An aspartate on a β-strand, set beside an isoleucine, puts a negative charge in a largely uncharged site on Replication factor A protein 3 from Ogataea. This protein is the target, and the binder is a nanobody.

Target sequence: MESIRVDASIISQFTKKTVRVIGKLIDKSTGAGTAIVQCNGSIQLKFQNQQALLESLTLNNWYECIGIVDTDNSVKVIQIIDFGDQISEPAVTKLVEMSHKVPELFYTSLS

Starting nanobody: DVQLQASGGGSVQAGGSLRLSCVASQNISSFDFLGWYRQVPGSQRERVALIMGDNPEYAGSVEGRFTISRDNAKNSIYLQMNNLKPEDSAVYYCRAYDSNSYWGQGTQVTVSS

Folding the sequences together gives this model.
């Protein structure tokens, strides 16, 4: 599934759309069912009926999350993948930037 | 460099109230999120309240009793704690988020039965 890559700086433009977020997990709250990831800002992830998945996440690991942007700019998680702790934050920031500047190199079905 | 200074802790009887304050060294309007956390000895810090723009969120154990608020003009966030219970006794910390996160120093809250 090819999804538009976003970070905190642009996520408000994609309300109710499915997006892809890559970020470092810096906080999780099992009591609230949410987590916070960071890359070029902070984004809240919501885990509805996914308590076990939220509990399995490791602080300071990087995650790729596919989900739907809510009206408060949080992301309702559909899928999340552990990328470990060896991710370059500047590289992720540039990846997001380039995916919007040269979308034809990142997405084949945007037309 | 961001600095957060928390205050307002103390001792109260069960059923009482306290208001915690946290003053930031910069405009709090620049942060994505602001929050309050607490820690009981031997446990991890747990999130108590978070404010995202104007939208507050609370842990279930404090909902209806605690209120997070912000005053951008004073670069401050607050936690109004009502109907306090002995299990609310903890060290409370404020936290701010942008591309990084920042912790305040703790302030002790002790609730006697």
């Amino acid at each position: 599934m090819e999804s538009i890559r976003v970070d905190a700086s642009i996520i408000s433009q994609f309300t109710k759309k499915t997006v892809r977020v890559i970020g470092k997990l810096i906080d999780k709250s099992t009591g609230a069912g949410t987590a916070i990831v960071q890359c070029n800002g902070s984004i809240q992830l919501k885990f509805q009926n996914q308590q076990a998945l939220l509990e399995s996440l490791t602080l300071n690991n990087w995650y790729e999350c596919i989900g739907i942007v809510d009206t408060d700019n949080s992301v309702k998680v559909i899928q999340i993948i552990d990328f470990g702790d060896q991710i370059s934050e500047p590289a992720v920031t540039k990846l997001v930037e380039m995916s919007h500047k040269v979308p034809e190199l990142f997405y084949t079905s945007l037309s | 460099d961001v600095q957060l200074q928390a205050s307002g802790g103390g001792s109260v009887q069960a059923g009482g109230s306290l208001r915690l304050s946290c003053v930031a060294s910069q405009n709090i309007s620049s942060f994505d999120f602001l929050g309050w956390y607490r820690q009981v000895p031997g446990s991890q810090r747990e999130r108590v309240a978070l404010i995202m723009g104007d939208n507050p969120e609370y842990a279930g154990s404090v909902e209806g009793r605690f209120t997070i608020s912000r005053d951008n003009a004073k670069n401050s966030i607050y936690l109004q704690m009502n109907n306090l219970k002995p299990e609310d006794s903890a060290v409370y910390y404020c936290r701010a988020y942008d591309s990084n996160s920042y912790w305040g120093q703790g302030t002790q809250v002790t609730v006697s039965s």

Every structure here is computed, and each effect reflects how a prediction model scores the interface, with nothing measured. Numbering is sequential along each chain, not by an antibody scheme.

The aspartate is the target's D27, met at the start by the binder's Y37, R47 and R95. The binder's F33, L50 and Y97 lie against the target's I36. Each trial is compared with the working design, the best so far.

## Trial 1: positions 32 and 33

What happens with D to S at position 32 and F to R at position 33? The modelled interaction gets much weaker. In the working design, D32 hydrogen-bonds to the backbone of the target's S42, and F33 rests on the target's I36, S42, I43 and Q44. The variant cannot be placed reliably, but arginine plausibly suits this partly hydrophobic patch poorly.

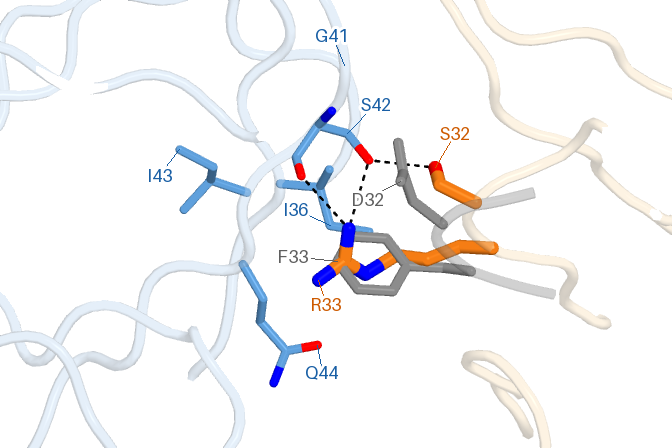
F to R at position 33 and D to S at position 32 near the target's I36 and S42, with old side chains gray, new ones orange and target residues blue. Here and below, any dashes link polar atoms that lie close in one sampled model; the discussion ignores those that don't recur across predictions.

## Trial 2: positions 32 and 95

How does the binder take D to H at position 32 with R to S at position 95? Computed binding holds about level, and neither edit is kept. Histidine preserves the hydrogen bond to the target's S42 backbone, while serine gives up the salt bridge to the target's D27. New contacts, including a hydrogen bond from the binder's S101 to the target's Q38, may compensate.

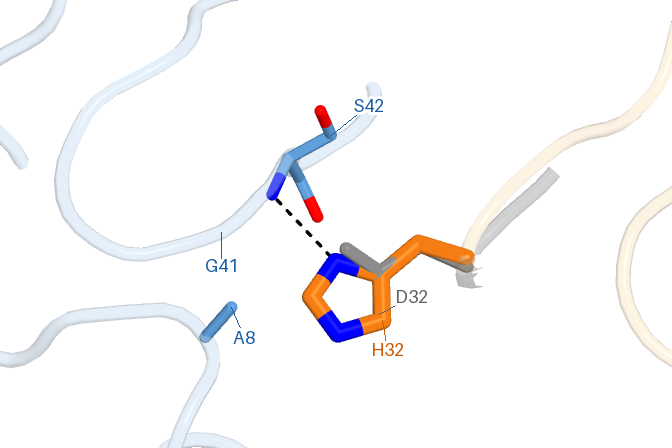
D to H at position 32, with the target's G41 and S42.

## Trial 3: positions 95 and 99

What about R to I at position 95 and S to G at position 99? The variant is far inferior by the score. Isoleucine cannot pair with the target's D27, and S99, which hydrogen-bonded to the target's G41 backbone, becomes a more flexible glycine. With no trustworthy pose, the cause stays open.

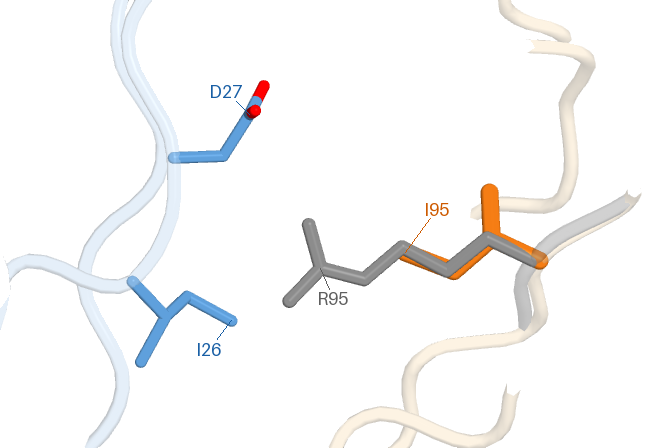
R to I at position 95, laid onto the earlier design's pose by the target's I26 and D27.

## Trial 4: positions 33, 55 and 97

Where do F to I at position 33, N to G at position 55 and Y to S at position 97 lead? Computed binding goes down. The binder's I33 no longer reaches the target's I43 and Q44, S97 leaves the target's I26 and I36, and G55 loses a faint touch on the target's D72. Shrinking two aromatics probably leaves hydrophobic surface less well covered.

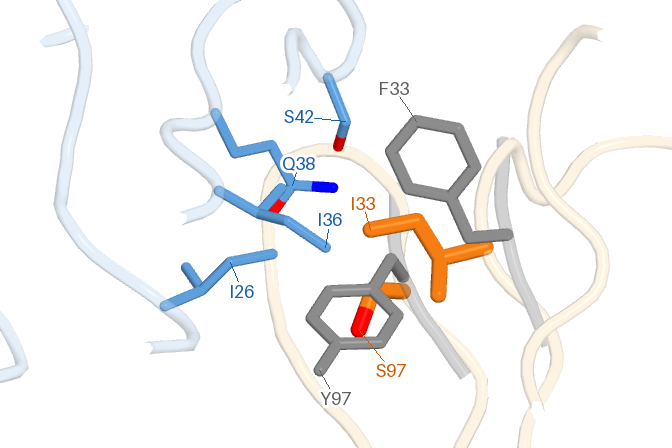
F to I at position 33 and Y to S at position 97 near the target's I26 and I36, with the old binder laid onto the new pose.

## Trial 5: positions 32 and 33

What follows from D to S at position 32 and F to W at position 33? The pair is predicted to improve binding and enters the working design. Serine only grazes the target's S42, but tryptophan hydrogen-bonds to it and spreads over the target's I26, D27 and I36. The binder's G60 also gains a backbone hydrogen bond with the target's G31. Trial 1 had the same serine, so tryptophan is clearly favored over arginine here, probably for its broad ring.

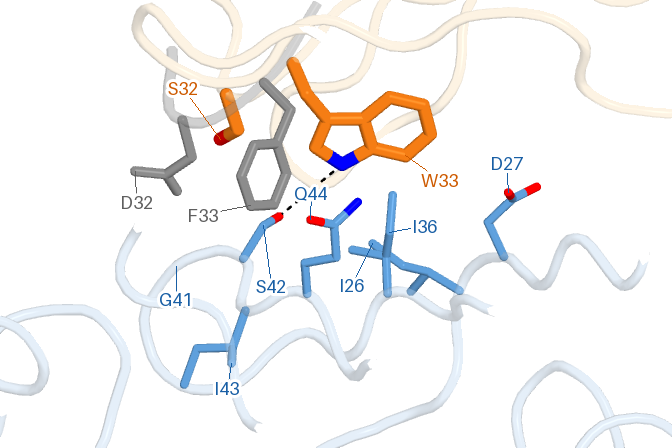
F to W at position 33 and D to S at position 32, with the target's I26, D27, I36 and S42.

## Trial 6: positions 50 and 97

How do L to F at position 50 and Y to L at position 97 fare? They are predicted to destabilize the complex severely. Beforehand, L50 sits on the target's I36 and Y97 on its I26 and Q38. The new pose is too uncertain to read, though crowding at 50 or the missing ring at 97 could be responsible.

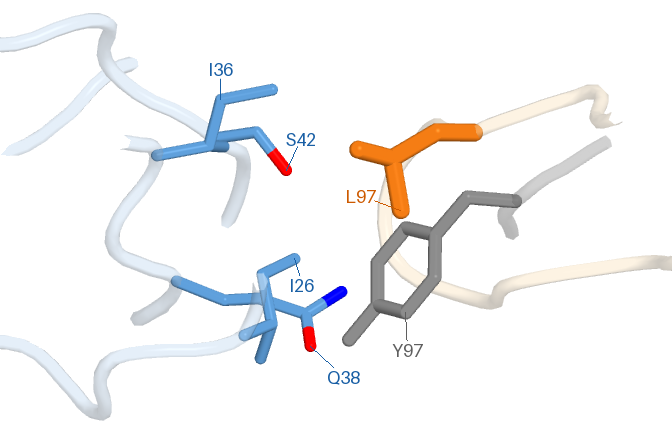
Y to L at position 97, near the target's I26 and Q38.

## Trial 7: positions 32 and 99

What comes of S to D at position 32 and S to R at position 99? The modelled interaction gets stronger, and both edits are carried forward. The restored aspartate hydrogen-bonds to the target's S42. Where S99 merely brushed the target's Q38, the long, positive arginine forms a salt bridge with the target's E89. The binder's Y97 also gains a hydrogen bond to the target's Q38. Either edit, or both, may account for the gain.

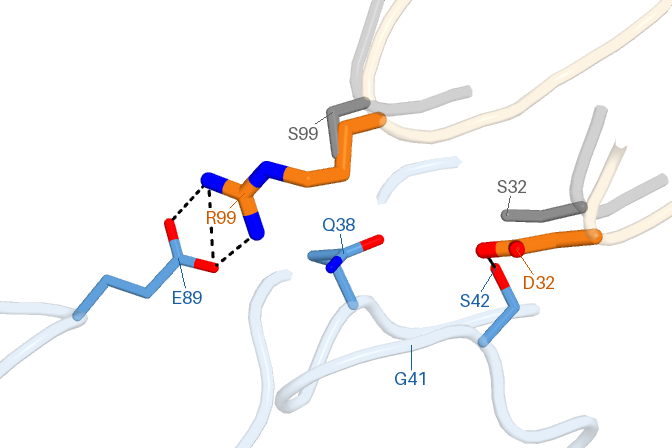
S to D at position 32 and S to R at position 99, with the target's S42 and E89.

## Trial 8: positions 56 and 59

Do P to L at position 56 and A to M at position 59 matter? The score hardly moves, so the working design stands. Neither residue at 56 has a lasting contact, and methionine leans on the target's G31 just as alanine does.

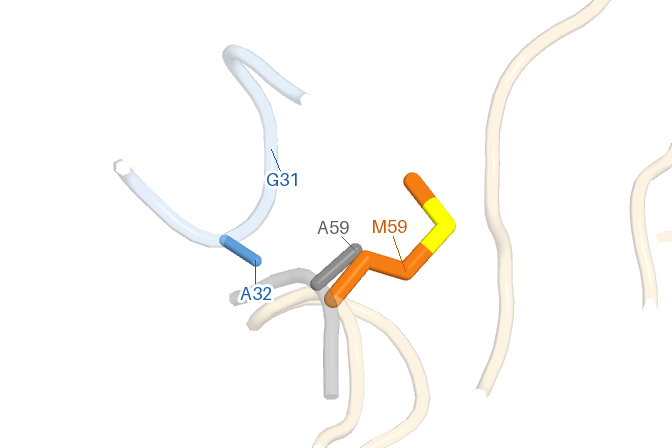
A to M at position 59, beside the target's G31 and A32.

## Trial 9: positions 59 and 98

And A to M at position 59 with D to N at position 98? Computed binding is essentially unchanged, and both are set aside. Methionine again meets only the target's G31, which has no side chain to nest against. Position 98 stays clear of the target, charged or not.

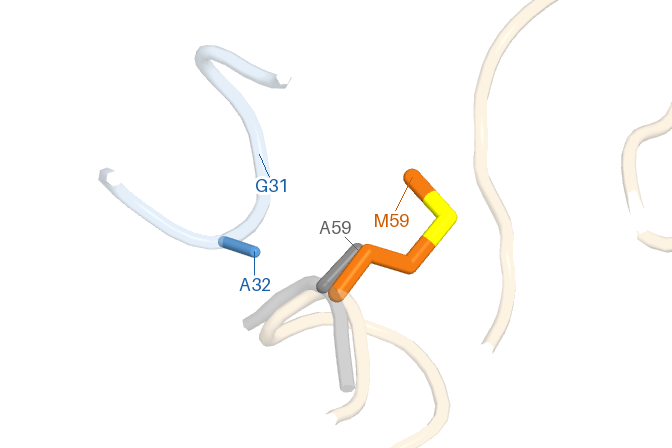
A to M at position 59, with the target's G31 and A32.

## Trial 10: positions 59 and 99

What do A to L at position 59 and R to L at position 99 do? They are predicted to impair binding. Position 59 stays on the target's G31. Leucine at 99 trades the salt bridge to the target's E89 for packing against its Q38, and the binder's Y97 loses its hydrogen bond there. The lost polar links are the likelier cause.

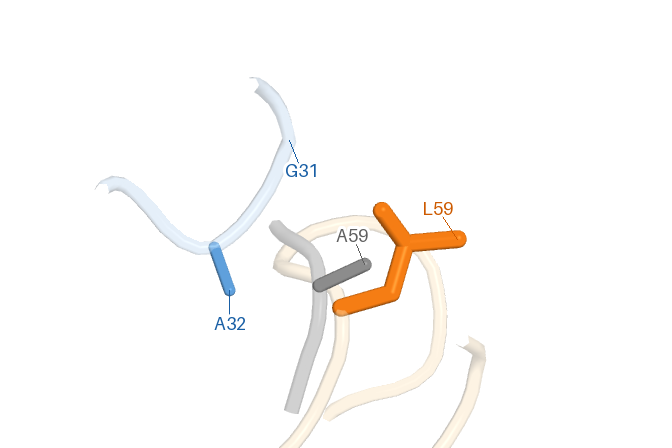
A to L at position 59, near the target's G31 and A32.

## Trial 11: positions 52 and 58

What is the effect of M to E at position 52 and Y to F at position 58? Computed binding goes down sharply. Either ring at 58 just skims the target's A32. Glutamate, however, abandons methionine's place on the target's I36, and the binder's D32 loses its hydrogen bond to the target's S42. A charge seems ill suited to this hydrophobic contact.

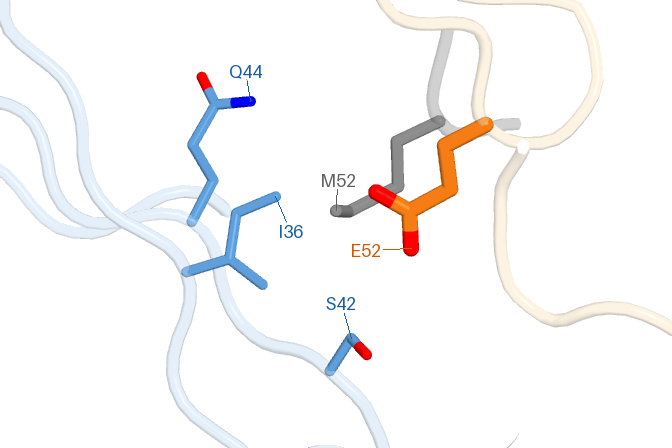
M to E at position 52, with the target's I36, S42 and Q44.

## Trial 12: positions 50 and 95

How does L to F at position 50 combine with R to L at position 95? The result is markedly inferior by the score. Phenylalanine still covers the target's I36 and reaches its Q44, but leucine loses the salt bridge to the target's D27. Trial 2 tolerated that loss, so the bulkier ring or the greasier residue at 95 may also count.

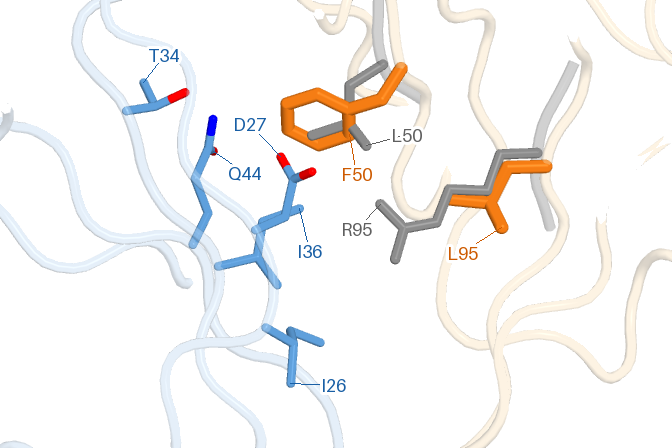
L to F at position 50 and R to L at position 95, with the target's D27, I36 and Q44.

## Trial 13: positions 50, 57 and 99

What of L to Y at position 50, E to Q at position 57 and R to K at position 99? The modelled interaction gets far weaker. Tyrosine gains a hydrogen bond to the target's Q44, but glutamine loses glutamate's bonds to the target's T34 and Q44. Lysine, though positive, scarcely reaches the target's E89. The binder's A59 and G60 also let go of the target's G31, so no single cause stands out.

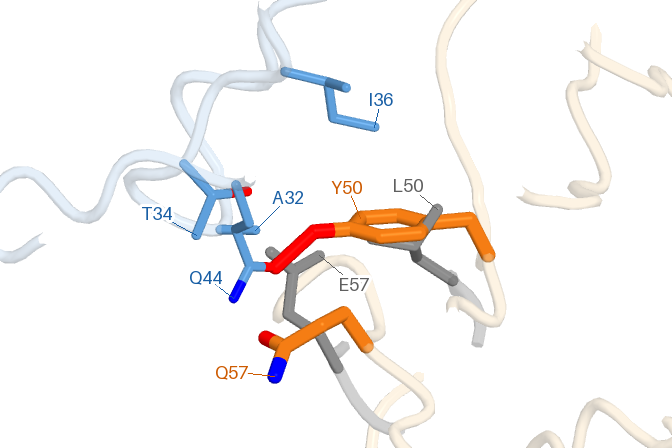
E to Q at position 57 and L to Y at position 50, with the target's T34, I36 and Q44.

## Trial 14: positions 58 and 97

How do Y to F at position 58 and Y to W at position 97 compare? They are about equal to the working design by the score and are not adopted. Tryptophan, like tyrosine, covers the target's I26 and hydrogen-bonds to its Q38. Position 58 still only skims the target's A32, which points further toward the glutamate as the trouble in trial 11.

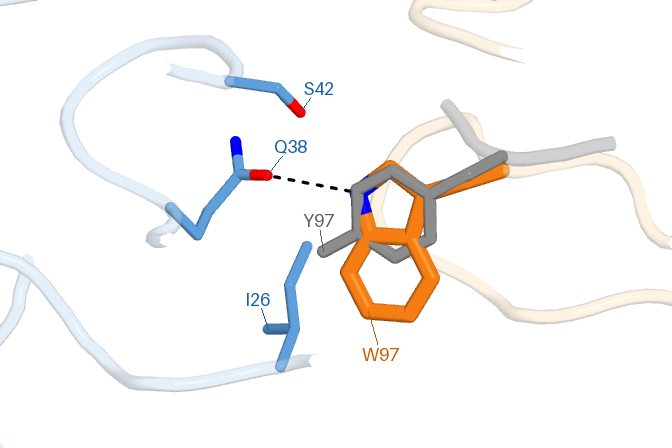
Y to W at position 97, with the target's I26 and Q38.

## Trial 15: positions 59 and 95

What results from A to L at position 59 and R to M at position 95? The pair is predicted to impair binding greatly. Leucine keeps contact with the target's G31. Methionine is long like arginine but uncharged, and the salt bridge to the target's D27 disappears, along with packing by the binder's Y37 and R47. The arrangement around that aspartate appears to loosen.

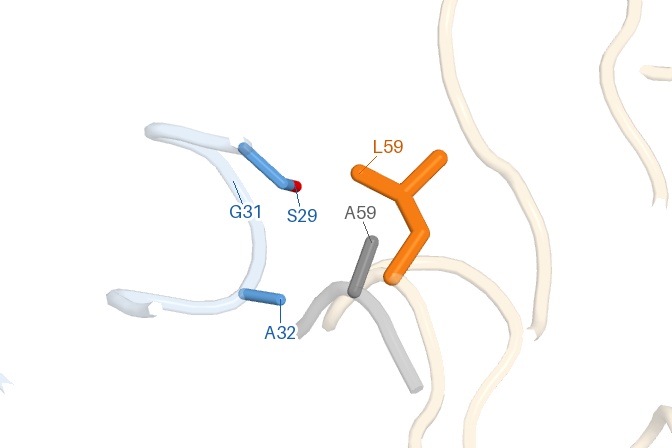
A to L at position 59, with the target's S29, G31 and A32.

## Trial 16: positions 95 and 97

What happens with R to Y at position 95 and Y to S at position 97? Computed binding goes down steeply. The edits remove both the charge facing the target's D27 and the ring on its I26. No dependable pose emerges to show which matters more.

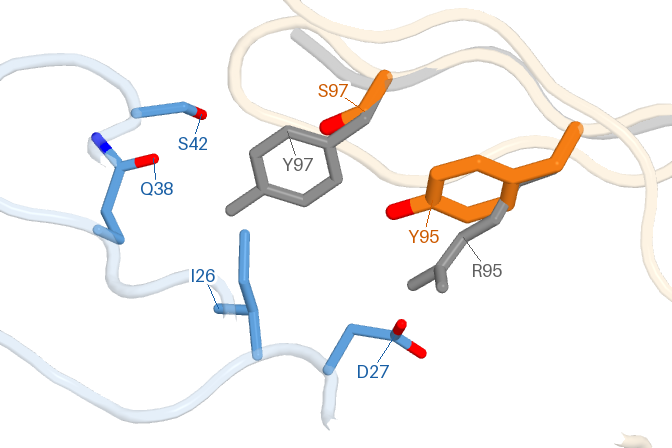
R to Y at position 95 and Y to S at position 97, laid onto the earlier design's pose by the target's I26 and D27.

## Trial 17: positions 50, 57 and 98

Where do L to I at position 50, E to T at position 57 and D to N at position 98 take the design? They are predicted to stabilize the complex, and all three are kept. Isoleucine stays on the target's I36. Threonine gives up the target's A32 and T34 but keeps a hydrogen bond to its Q44 and packs against it. Position 98 remains out of contact. The contacts do not explain the gain, though shedding two negative charges might help.

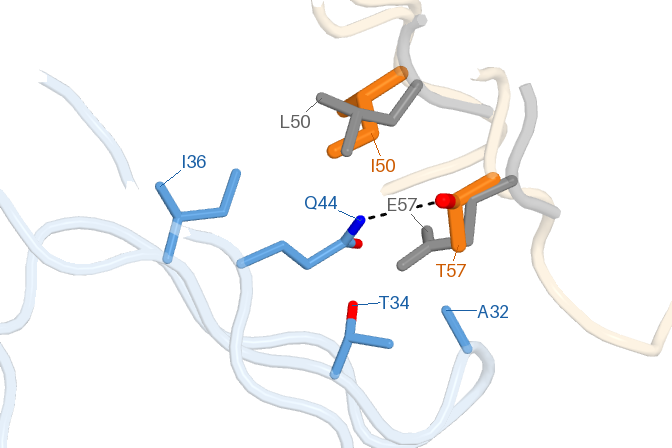
E to T at position 57 and L to I at position 50, with the target's T34, I36 and Q44.

## Trial 18: positions 57 and 99

What about T to L at position 57 and R to P at position 99? The modelled interaction gets considerably weaker. Leucine settles on the target's A32 and T34 but cannot hydrogen-bond to its Q44. Proline forfeits the salt bridge to the target's E89 and may also constrain the loop.

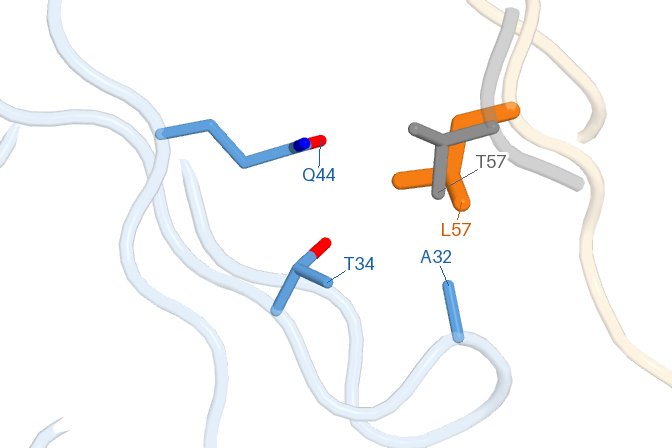
T to L at position 57, with the target's A32, T34 and Q44.

## What the target asks of a binder

The best design comes from trial 17. It is far superior to the start by the score, with a confidently predicted interface, and differs by W33, I50, T57, N98 and R99.

Final nanobody: DVQLQASGGGSVQAGGSLRLSCVASQNISSFDWLGWYRQVPGSQRERVAIIMGDNPTYAGSVEGRFTISRDNAKNSIYLQMNNLKPEDSAVYYCRAYNRNSYWGQGTQVTVSS

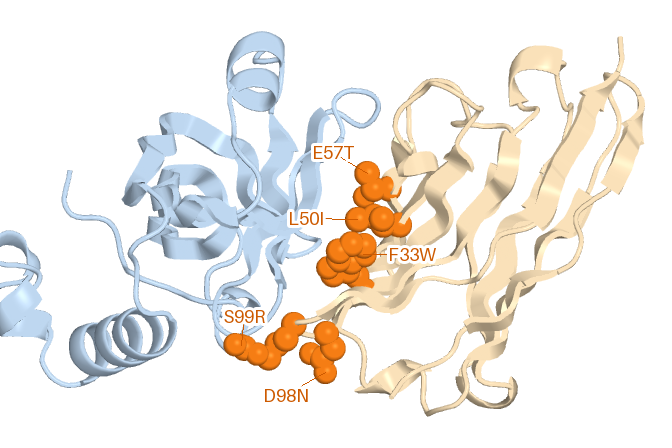
The final complex, with the target pale blue, the binder pale orange and side chains that differ from the start as orange spheres.

The predictions favor hydrophobic cover for the target's I26 and I36: tryptophan at binder position 33, an aliphatic residue at 50, methionine at 52, and tyrosine or tryptophan at 97, which also hydrogen-bonds to the target's Q38.

Around that patch, they favor arginine at 95 for the target's D27, alongside the binder's unedited Y37 and R47, and arginine at 99 for the target's E89. The binder's D32 and T57 supply hydrogen bonds to the target's S42 and Q44. Binder positions 56, 58, 59 and 98 appear tolerant of the edits tried.

Because edits came in groups, the cautions are inferences. The predictions argue against charges at 33 or 52, aromatic rings at 50, losing the ring at 97, and replacing R99. They also disfavor hydrophobic or aromatic residues at 95, where the only replacement to hold level is the small, polar serine, paired with histidine at 32.